# Designing a minibinder against a bacterial lysozyme

An arginine on one of the target's helices marks this site, meeting a cluster of acidic side chains from the binder. Nearby lie more basic residues, a stretch of small helical side chains and an exposed proline. The target is a bacterial lysozyme, and the binder is a 69-residue miniprotein. All structures and binding effects described here are inferred by computation, not observed in experiments.

Target sequence: MSYLDDIVEKHAPKAWDGHINAPGLAIIKRYEGWRSSPYLCAAKRPTIGWGSTWDINGNPVTLDHPDIDEEQGTALLRKEITHVEKGIRRLIKAELTENMFSALCSFAFNVGTGNLQRSTLRMKLNRGQYEDAADEFPKWRKAGGRILKGLVRRRASERALFLAE

Starting binder sequence: DDDDEEDEKLYKKLKKMFENFMKVVKEFGLSGKPDDEDDEDFFVLMKAQGDILGLSLELVRKLWDRIRQ

The two are predicted to dock like this:
């Protein structure tokens, strides 16, 4: 009997809707930053809120998008995250707790589902090697060949959430 | 009593979560030393975890003070 099977049975009484939870969203919000007005991201794509490039109707964000509040920004973020959630369900064959799923959502939102697919993290996780998989998170700490302290902290947060009971 | 027992279980869970966070920060950080931003980042995560557990902000802060002693 796997350690995860014990956890899932004991902690899945009701309420979890199969979507990213509040701690997972908190990680994304902490590291993606907030802007109430549209702006151009580094890739020159119109962006708003917590890094959203699609509006609530599924159209590309435009630079004339009205200002939004945090409640609207969270709705946009949850809608955008549904793509990542589907990717997690497709790529990960191992059973996931609510916290594990949510940590993976934050990770894949940042590094992309393609990078998750190719990762040793996914391979270890699909072999049921949960602790070994958790230790893969810190390996994803570079951008442009440089270690970024913000990525170190993000991976630390994601790993801590992944391992949380 | 029951409240003390549950508070201690919550403390141990959140402290372990903090220790797991700090392990990464200490090993893979640029300076190798934790700083105030590391504490702030973990507190944001801890507060959100507390929301799932139904904890008041007051209790979350009390547990955080204890973790940081």
């Amino acid at each position: 009997m796997s350690y995860l099977d014990d956890i899932v049975e004991k902690h899945a009484p009701k309420a979890w809707d199969g979507h990213i939870n509040a701690p997972g969203l908190a990680i994304i919000k902490r590291y993606e930053g907030w802007r109430s007005s549209p702006y151009l991201c580094a890739a020159k794509r119109p962006t708003i809120g917590w890094g959203s490039t699609w509006d609530i109707n599924g159209n590309p964000v435009t630079l004339d998008h009205p200002d939004i509040d945090e409640e609207q920004g969270t709705a946009l973020l949850r809608k955008e995250i549904t793509h990542v959630e589907k990717g997690i369900r497709r790529l990960i064959k191992a059973e996931l707790t609510e916290n594990m799923f949510s940590a993976l959502c934050s990770f894949a939102f940042n590094v992309g589902t393609g990078n998750l697919q190719r990762s040793t993290l996914r391979m270890k996780l699909n072999r049921g090697q949960y602790e070994d998989a958790a230790d893969e998170f810190p390996k994803w700490r570079k951008a442009g060949g440089r270690i970024l302290k913000g990525l170190v902290r993000r991976r630390a947060s994601e790993r801590a959430l992944f391992l949380a009971e | 009593d029951d409240d003390d027992e549950e508070d201690e279980k919550l403390y141990k869970k959140l402290k372990k979560m903090f220790e797991n966070f700090m392990k990464v920060v200490k090993e893979f950080g640029l300076s190798g030393k934790p700083d105030d931003e590391d504490d702030e980042d973990f507190f944001v995560l801890m507060k959100a975890q507390g929301d799932i557990l139904g904890l008041s902000l007051e209790l979350v802060r009390k547990l955080w003070d204890r973790i940081r002693q």

Target residues are always labelled as such, and all others belong to the binder. In the starting design, the first helix lays Met17, Phe21 and Val24 along the stretch from target Ala156 to Ala164, while Phe28 reaches target Pro138 and Arg141. A loop carries Leu30 and Asp35 past target Lys149. On the second helix, Glu37, Asp38 and Asp41 surround the central arginine, target Arg153, and Leu45, Ala48, Gln49 and Ile52 gather around target Pro23. Each variant is built on the best design so far and compared with it.

Variant 1. If we introduce Gln49Leu, what we see is much looser predicted binding. Leucine touches target Pro23 just as glutamine does, but other contacts shift. Asp41, Val44 and Leu45 lose packing against target Arg153, Arg30 and Ser157, respectively, while Asp35 gains a salt bridge to target Arg153 and Ile52 reaches target Ala22. The branched side chain may fit awkwardly and disturb the seating of the second helix. We keep the starting design.

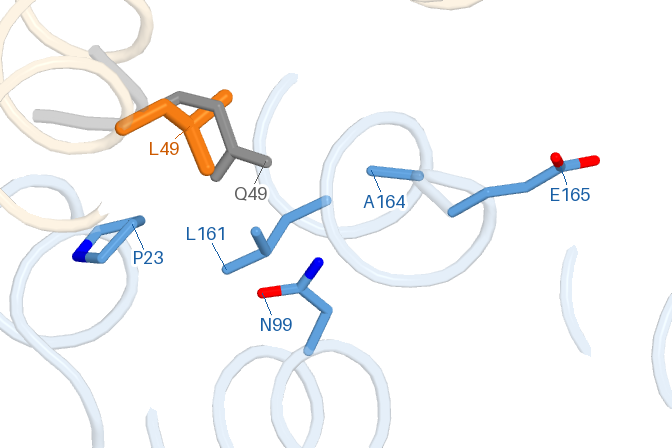
Gln49Leu is shown with the old side chain in gray, the new one in orange, and target Pro23, Asn99, Leu161, Ala164 and Glu165 in blue. These views use one predicted model apiece and draw its polar contacts as dashes; a bond that most other predictions lack is treated as absent in the text.

Variant 2. Grafting Gln49Ile onto the best design so far loosens its predicted grip on the target. Isoleucine preserves the contact with target Pro23, so the contacts alone do not explain the loss. Together with the leucine result, this suggests that simply making position 49 hydrophobic is not enough, and that shape may matter.

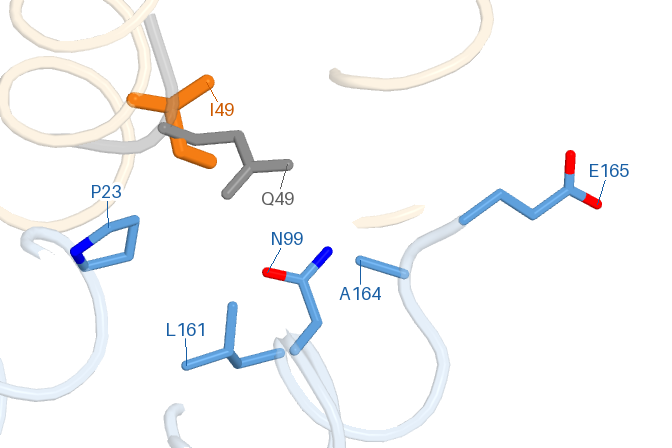
Gln49Ile is shown with target Pro23, Asn99 and Leu161.

Variant 3. Phe21Trp on this target: a probable impairment, and a large one. Phe21 rests against target Ala156 and Ser157. Tryptophan keeps both contacts and adds a hydrogen bond to that serine, but Leu30 leaves target Ile147 and Glu40 loses its salt bridge to target Arg30. The larger ring may prop the surfaces apart, costing more than a hydrogen bond returns. Phenylalanine stays.

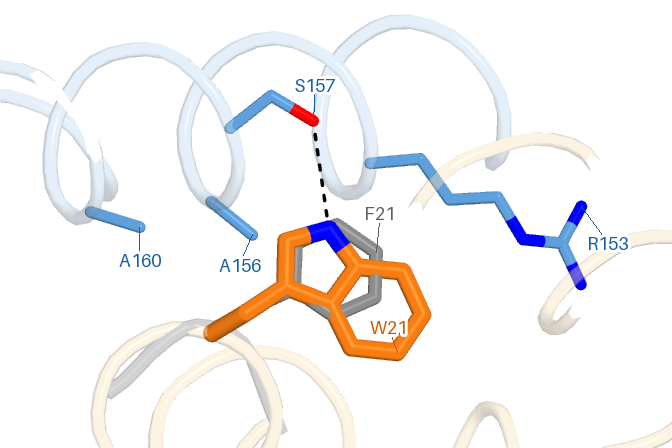
Phe21Trp is shown with target Arg153, Ala156, Ser157 and Ala160.

Variant 4. According to the structural model, Met17Leu/Val25Ile/Asp38Glu/Leu45Ile greatly decreases binding. Ile25 settles against target Arg153 and Ala156, which valine only grazes, but the other positions give up contacts. Leu17 loses target Leu161 and Ala164, Glu38 touches target Arg153 without the former salt bridge, and Ile45 loses target Pro23. Leu30 also slips off target Ile147. Conservative substitutions still change reach and shape, although we cannot assign this loss to any one of them.

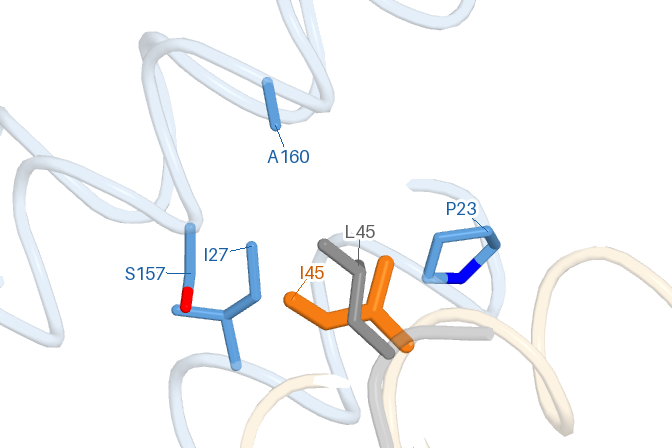
Leu45Ile is shown with target Pro23, Ile27, Ser157 and Ala160.

Variant 5. The Ile52Val substitution is roughly neutral with respect to predicted affinity. The smaller side chain still meets target Pro23 and also touches target Asn21, while Asp35 picks up a salt bridge to target Arg153. This part of the second helix appears to tolerate trimming, but the added contacts bring no clear benefit, so isoleucine stays.

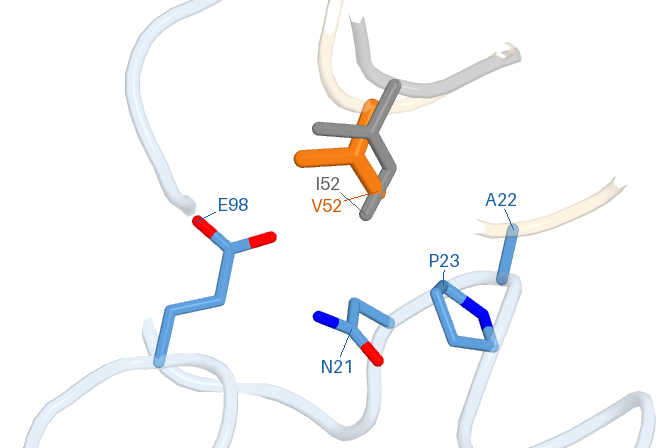
Ile52Val is shown with target Asn21, Ala22, Pro23 and Glu98.

Variant 6. On this prediction, Phe21Leu would make binding much weaker. The variant cannot be placed reliably on the target, so there are no new contacts to read. Small residues such as target Ala156 and Ser157 leave a shallow surface on which a flat ring can rest. Since both a larger and a smaller side chain fare badly, phenylalanine probably matches that surface closely.

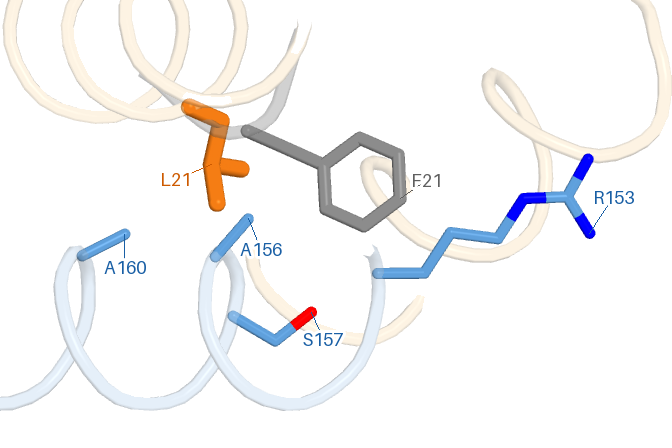
Phe21Leu is shown with target Arg153, Ala156, Ser157 and Ala160.

Variant 7. If we introduce Phe28His/Asp35Tyr/Ala48Lys/Gln49Asn, we can expect much looser binding, and no dependable bound arrangement emerges. Before the change, Phe28 lies against target Pro138 and Arg141, Asp35 pairs with target Lys149, and Ala48 and Gln49 touch target Pro23. Removing an acid and adding a lysine may be unfavorable near so basic a surface, but altered packing could matter just as much.

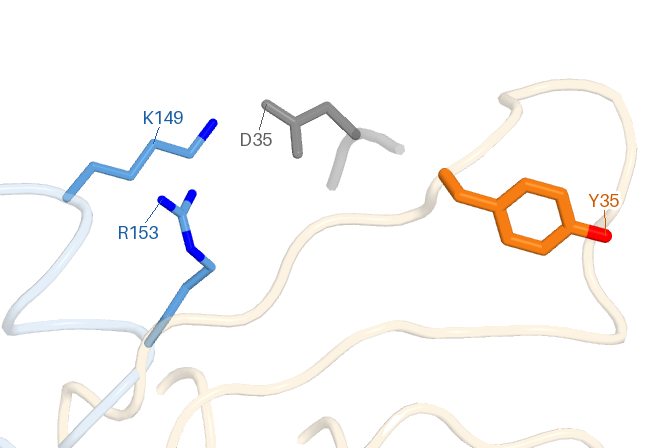
Asp35Tyr is shown with target Lys149 and Arg153, with the variant laid onto the earlier design's pose.

Variant 8. Grafting Asp35Tyr alone onto the best design so far greatly loosens its modelled grip. The loop loses its salt bridge to target Lys149, and tyrosine only brushes target Arg153. Asp41 and Val44 lose packing against target Arg153 and Arg30, respectively, though Glu40 gains some against the latter. This substitution is damaging by itself, probably because an aromatic ring cannot replace the loop's charge pairing.

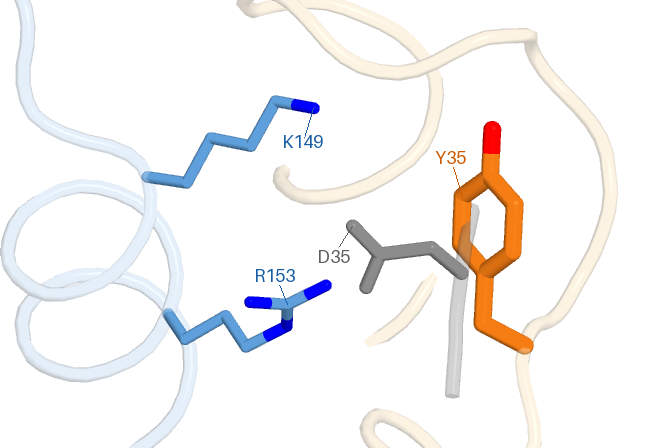
Asp35Tyr is shown with target Lys149 and Arg153.

Variant 9. Glu37Arg/Asp41Leu/Gln49Glu/Ile52Leu on this target: probable severe impairment. The binder's position is too uncertain to assign contacts. The substitutions remove the acids that link Glu37 to target Arg153 and Asp41 to target Arg30, Tyr31 and Arg153, and they alter the side chains at target Pro23. Repulsion between Arg37 and the target's arginines is one plausible cause, though it is not tested alone.

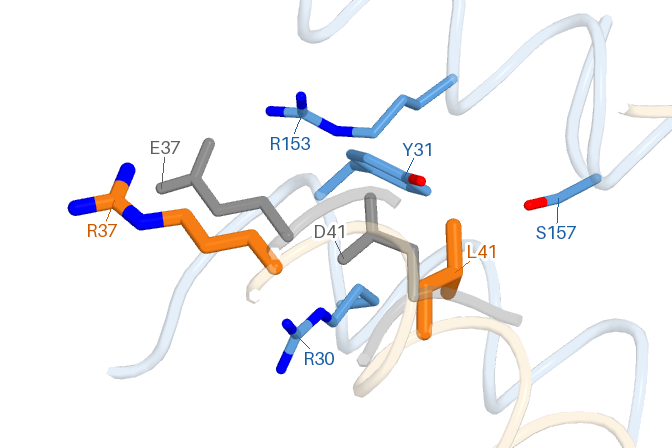
Asp41Leu and Glu37Arg are shown with target Arg30, Tyr31 and Arg153, with the variant laid onto the earlier design's pose.

Variant 10. According to the structural model, Met17Pro/Lys33Tyr/Glu37Arg/Val44Thr sharply decreases binding, and no reliable complex is obtained. Lys33 has no lasting contact to lose, but Met17 covers target Ala160, Leu161 and Ala164, and Val44 touches target Arg30. Proline lacks the backbone hydrogen that a helix uses for bonding, so it may distort the first helix, while Arg37 again reverses a charge beside target Arg153. The starting design remains the best design so far.

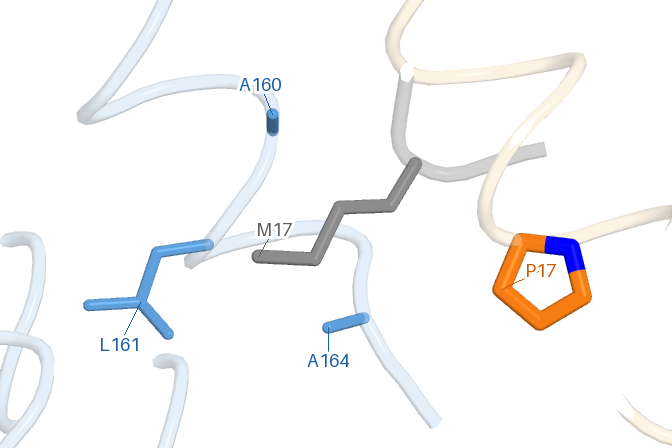
Met17Pro is shown with target Ala160, Leu161 and Ala164.

Variant 11. The Gln49Met substitution enhances predicted affinity for the target. Methionine keeps the contact with target Pro23, and Asp35 gains a salt bridge to target Arg153. That bridge also appears in variants 1 and 5 without improvement, so it is unlikely to be the whole explanation. Methionine is hydrophobic like leucine and isoleucine but has a long, flexible, unbranched chain, which may adapt better to the proline ring. We carry Met49 forward.

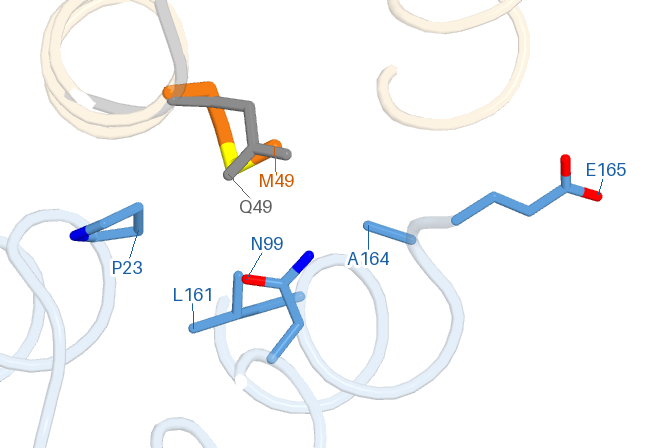
Gln49Met is shown with target Pro23, Asn99 and Leu161.

Variant 12. On this prediction, Phe21Pro/Leu30Ala/Lys33Arg/Ile52Leu would make binding far weaker, with no trustworthy placement on the target. Proline removes the ring lying on target Ala156 and Ser157 and may bend the first helix. Alanine shortens the side chain that reaches target Ile147. These changes look more disruptive than those near target Lys149 and Pro23 at positions 33 and 52, but the effects cannot be separated.

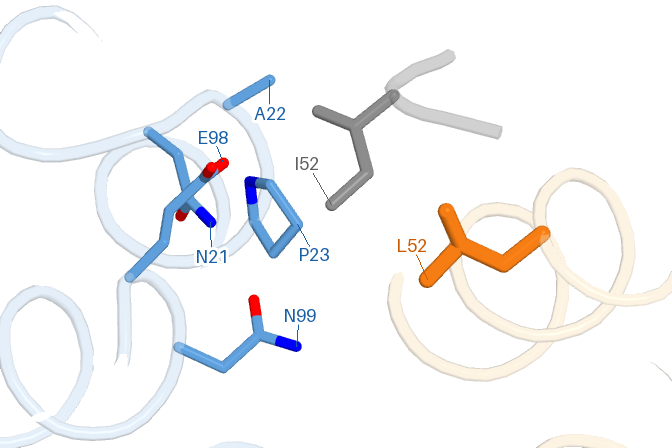
Ile52Leu is shown with target Asn21, Pro23 and Glu98, with the variant laid onto the earlier design's pose.

Variant 13. If we introduce Glu37Ser, what we see is looser computed binding. Glu37 both lies against target Arg153 and forms a salt bridge with it, whereas serine only skims target Arg30 and Arg153. The start of the second helix seems to benefit from glutamate's length, its charge or both. We keep Glu37.

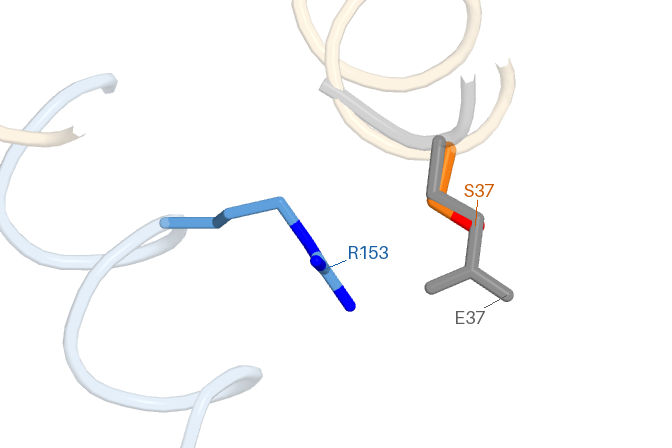
Glu37Ser is shown with target Arg153.

Variant 14. Grafting Leu30Ile/Ser31Gln/Asp35Gln/Asp38Gln onto the best design so far is predicted to loosen its grip severely, and the bound geometry becomes uncertain. Beforehand, Leu30 touches target Ile147, Ser31 has no consistent partner, Asp35 bridges to target Lys149 and Arg153, and Asp38 pairs with that same arginine. Glutamine can form hydrogen bonds but carries no charge, so lost electrostatic attraction is a likely contributor.

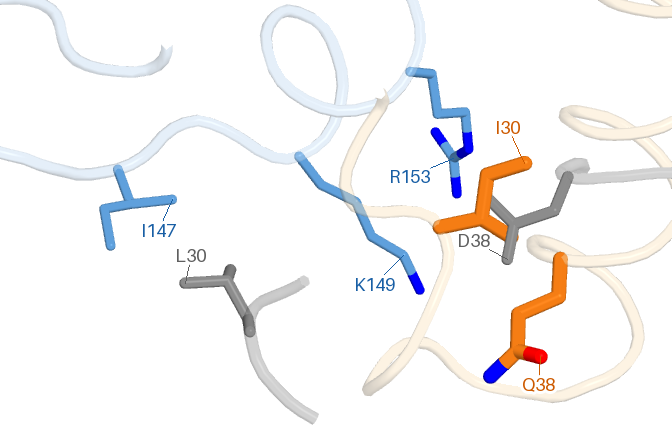
Leu30Ile and Asp38Gln are shown with target Ile147, Lys149 and Arg153, with the variant laid onto the earlier design's pose.

Variant 15. Ser31Asp/Asp41Ala/Val44Thr/Ile52His on this target: probable improvement. His52 keeps the contact with target Pro23 and adds a hydrogen bond to target Glu98. Thr44 likewise retains valine's packing against target Arg30 while hydrogen bonding to it, and Asp31 brings a negative charge just within reach of target Lys149. Ala41 simply rests against target Arg30, giving up aspartate's salt bridges to target Arg30 and Arg153 and its hydrogen bond to target Tyr31. Val24 also loses target Arg159. The new polar contacts may outweigh these losses, or Asp41 may contribute less than its contacts suggest, since stripping water from a charge is costly. No substitution can be credited alone, and we carry all four forward with Met49.

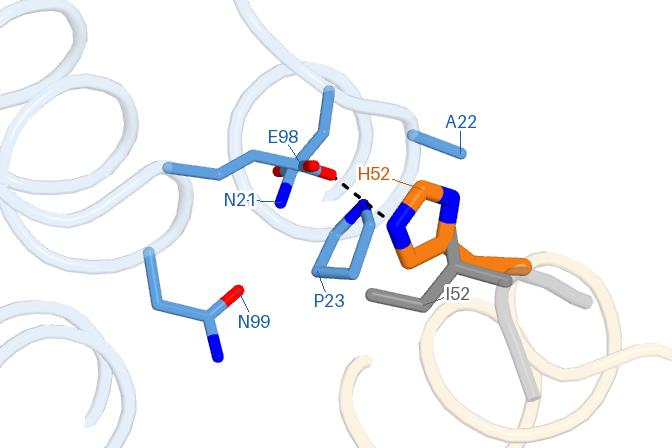
Ile52His is shown with target Asn21, Pro23 and Glu98.

Variant 16. According to the structural model, Phe28Tyr leaves binding essentially unaffected. Either ring lies against target Pro138 and Arg141, and the added hydroxyl finds no new partner. The shared aromatic ring probably does the work here, and we keep phenylalanine.

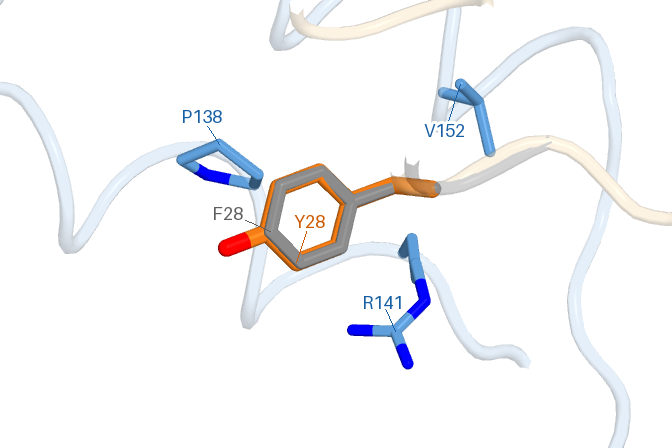
Phe28Tyr is shown with target Pro138, Arg141 and Val152.

Variant 17. The Asp7Glu substitution is about neutral with respect to predicted affinity. Position 7 sits early in the first helix, where neither side chain makes a persistent contact with the target. Lengthening an acid away from the interface would be expected to change little, and Asp7 stays.

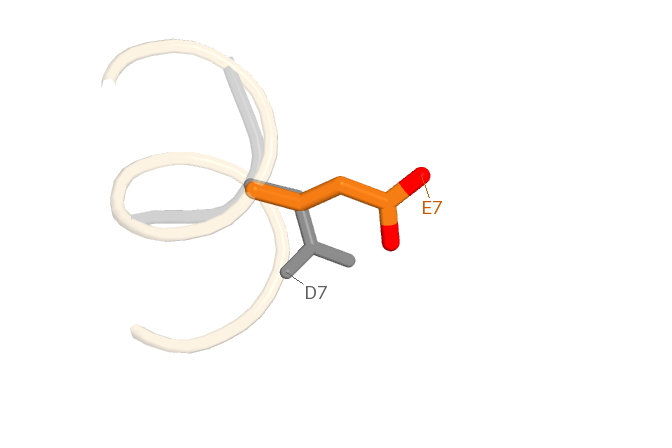
Asp7Glu is shown with the old binder laid onto the new pose and no target residue close enough to draw.

Variant 18. On this prediction, Asp35Glu/Ala48Glu/Met49Phe/His52Leu would make binding much weaker. The binder shifts on the target. Where Ala48 grazes the area around target Pro23, Glu48 meets target Arg30 and forms a salt bridge with target Arg153. Glu35 loses the bridges to target Lys149 and Arg153, Phe49 loses target Pro23, and Leu52 trades target Pro23 and Glu98 for target Ile27. Phe28 and Leu30 pick up target Val152 but lose target Pro138 and Ile147, respectively. A new salt bridge apparently cannot compensate for so much displacement, and we adopt none of these substitutions.

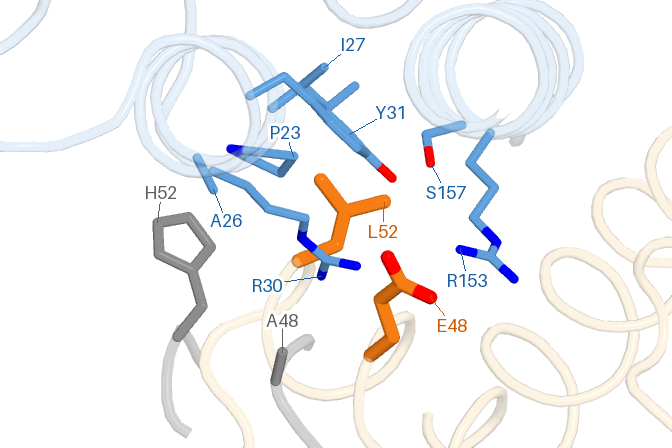
His52Leu and Ala48Glu are shown with target Pro23, Ile27, Arg30 and Arg153, with the old binder laid onto the new pose.

Variant 19. If we introduce Met17Arg/Phe28Gln/Ala41Gln/Met49Ile, we can expect far looser binding, and the model offers no reliable complex. Polar side chains replace the nonpolar ones facing target Ala164 at position 17, target Pro138 and Arg141 at position 28, and target Arg30 at position 41. Isoleucine, already unfavorable in variant 2, replaces the methionine on target Pro23. Lost hydrophobic packing is a reasonable explanation, though each substitution's share is unknown.

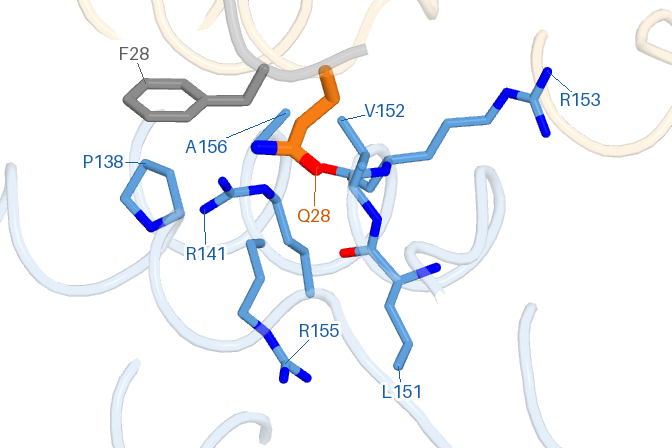
Phe28Gln is shown with target Pro138, Arg141 and Val152, with the variant laid onto the earlier design's pose.

The best design overall is variant 15, which differs from the start by Ser31Asp/Asp41Ala/Val44Thr/Gln49Met/Ile52His. It is predicted to bind better than the starting design, and its interface is modelled with confidence.

Final binder sequence: DDDDEEDEKLYKKLKKMFENFMKVVKEFGLDGKPDDEDDEAFFTLMKAMGDHLGLSLELVRKLWDRIRQ

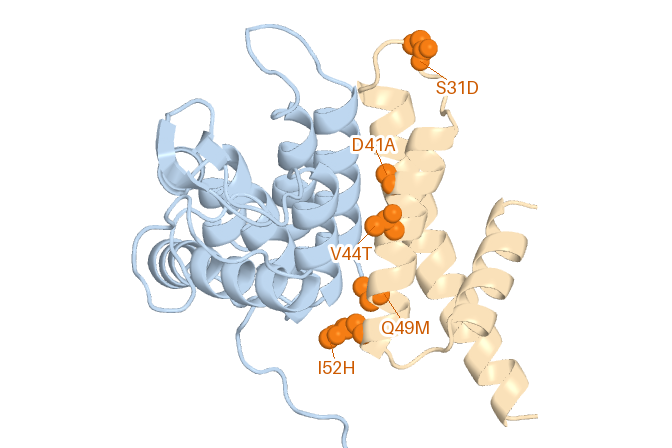
The whole final complex is shown with the target in pale blue, the binder in pale orange, and the side chains that differ from the start as orange spheres.

Against this target, the predictions favor closely fitted hydrophobic side chains along the first helix. Phenylalanine at position 21 suits target Ala156 and Ser157 better than tryptophan or leucine, while either phenylalanine or tyrosine serves at position 28. Met17 and Val24, with Leu30 in the loop and Leu45 on the second helix, supply further packing, although none is tested alone. At target Pro23, the favored residue for position 49 is flexible, unbranched methionine.

Around target Lys149 and Arg153, the predictions favor acids, most directly Asp35 and Glu37, with Asp38 also forming a salt bridge. Position 41 need not be acidic: alanine is favored there as part of a set with Asp31, Thr44 and His52, the last two combining packing with hydrogen bonds to target Arg30 and Glu98. The predictions argue against leucine or isoleucine at position 49, resizing Phe21, and removing the acids at positions 35 and 37. Less directly, the combined variants also argue against prolines in the first helix and added positive charge facing this basic site.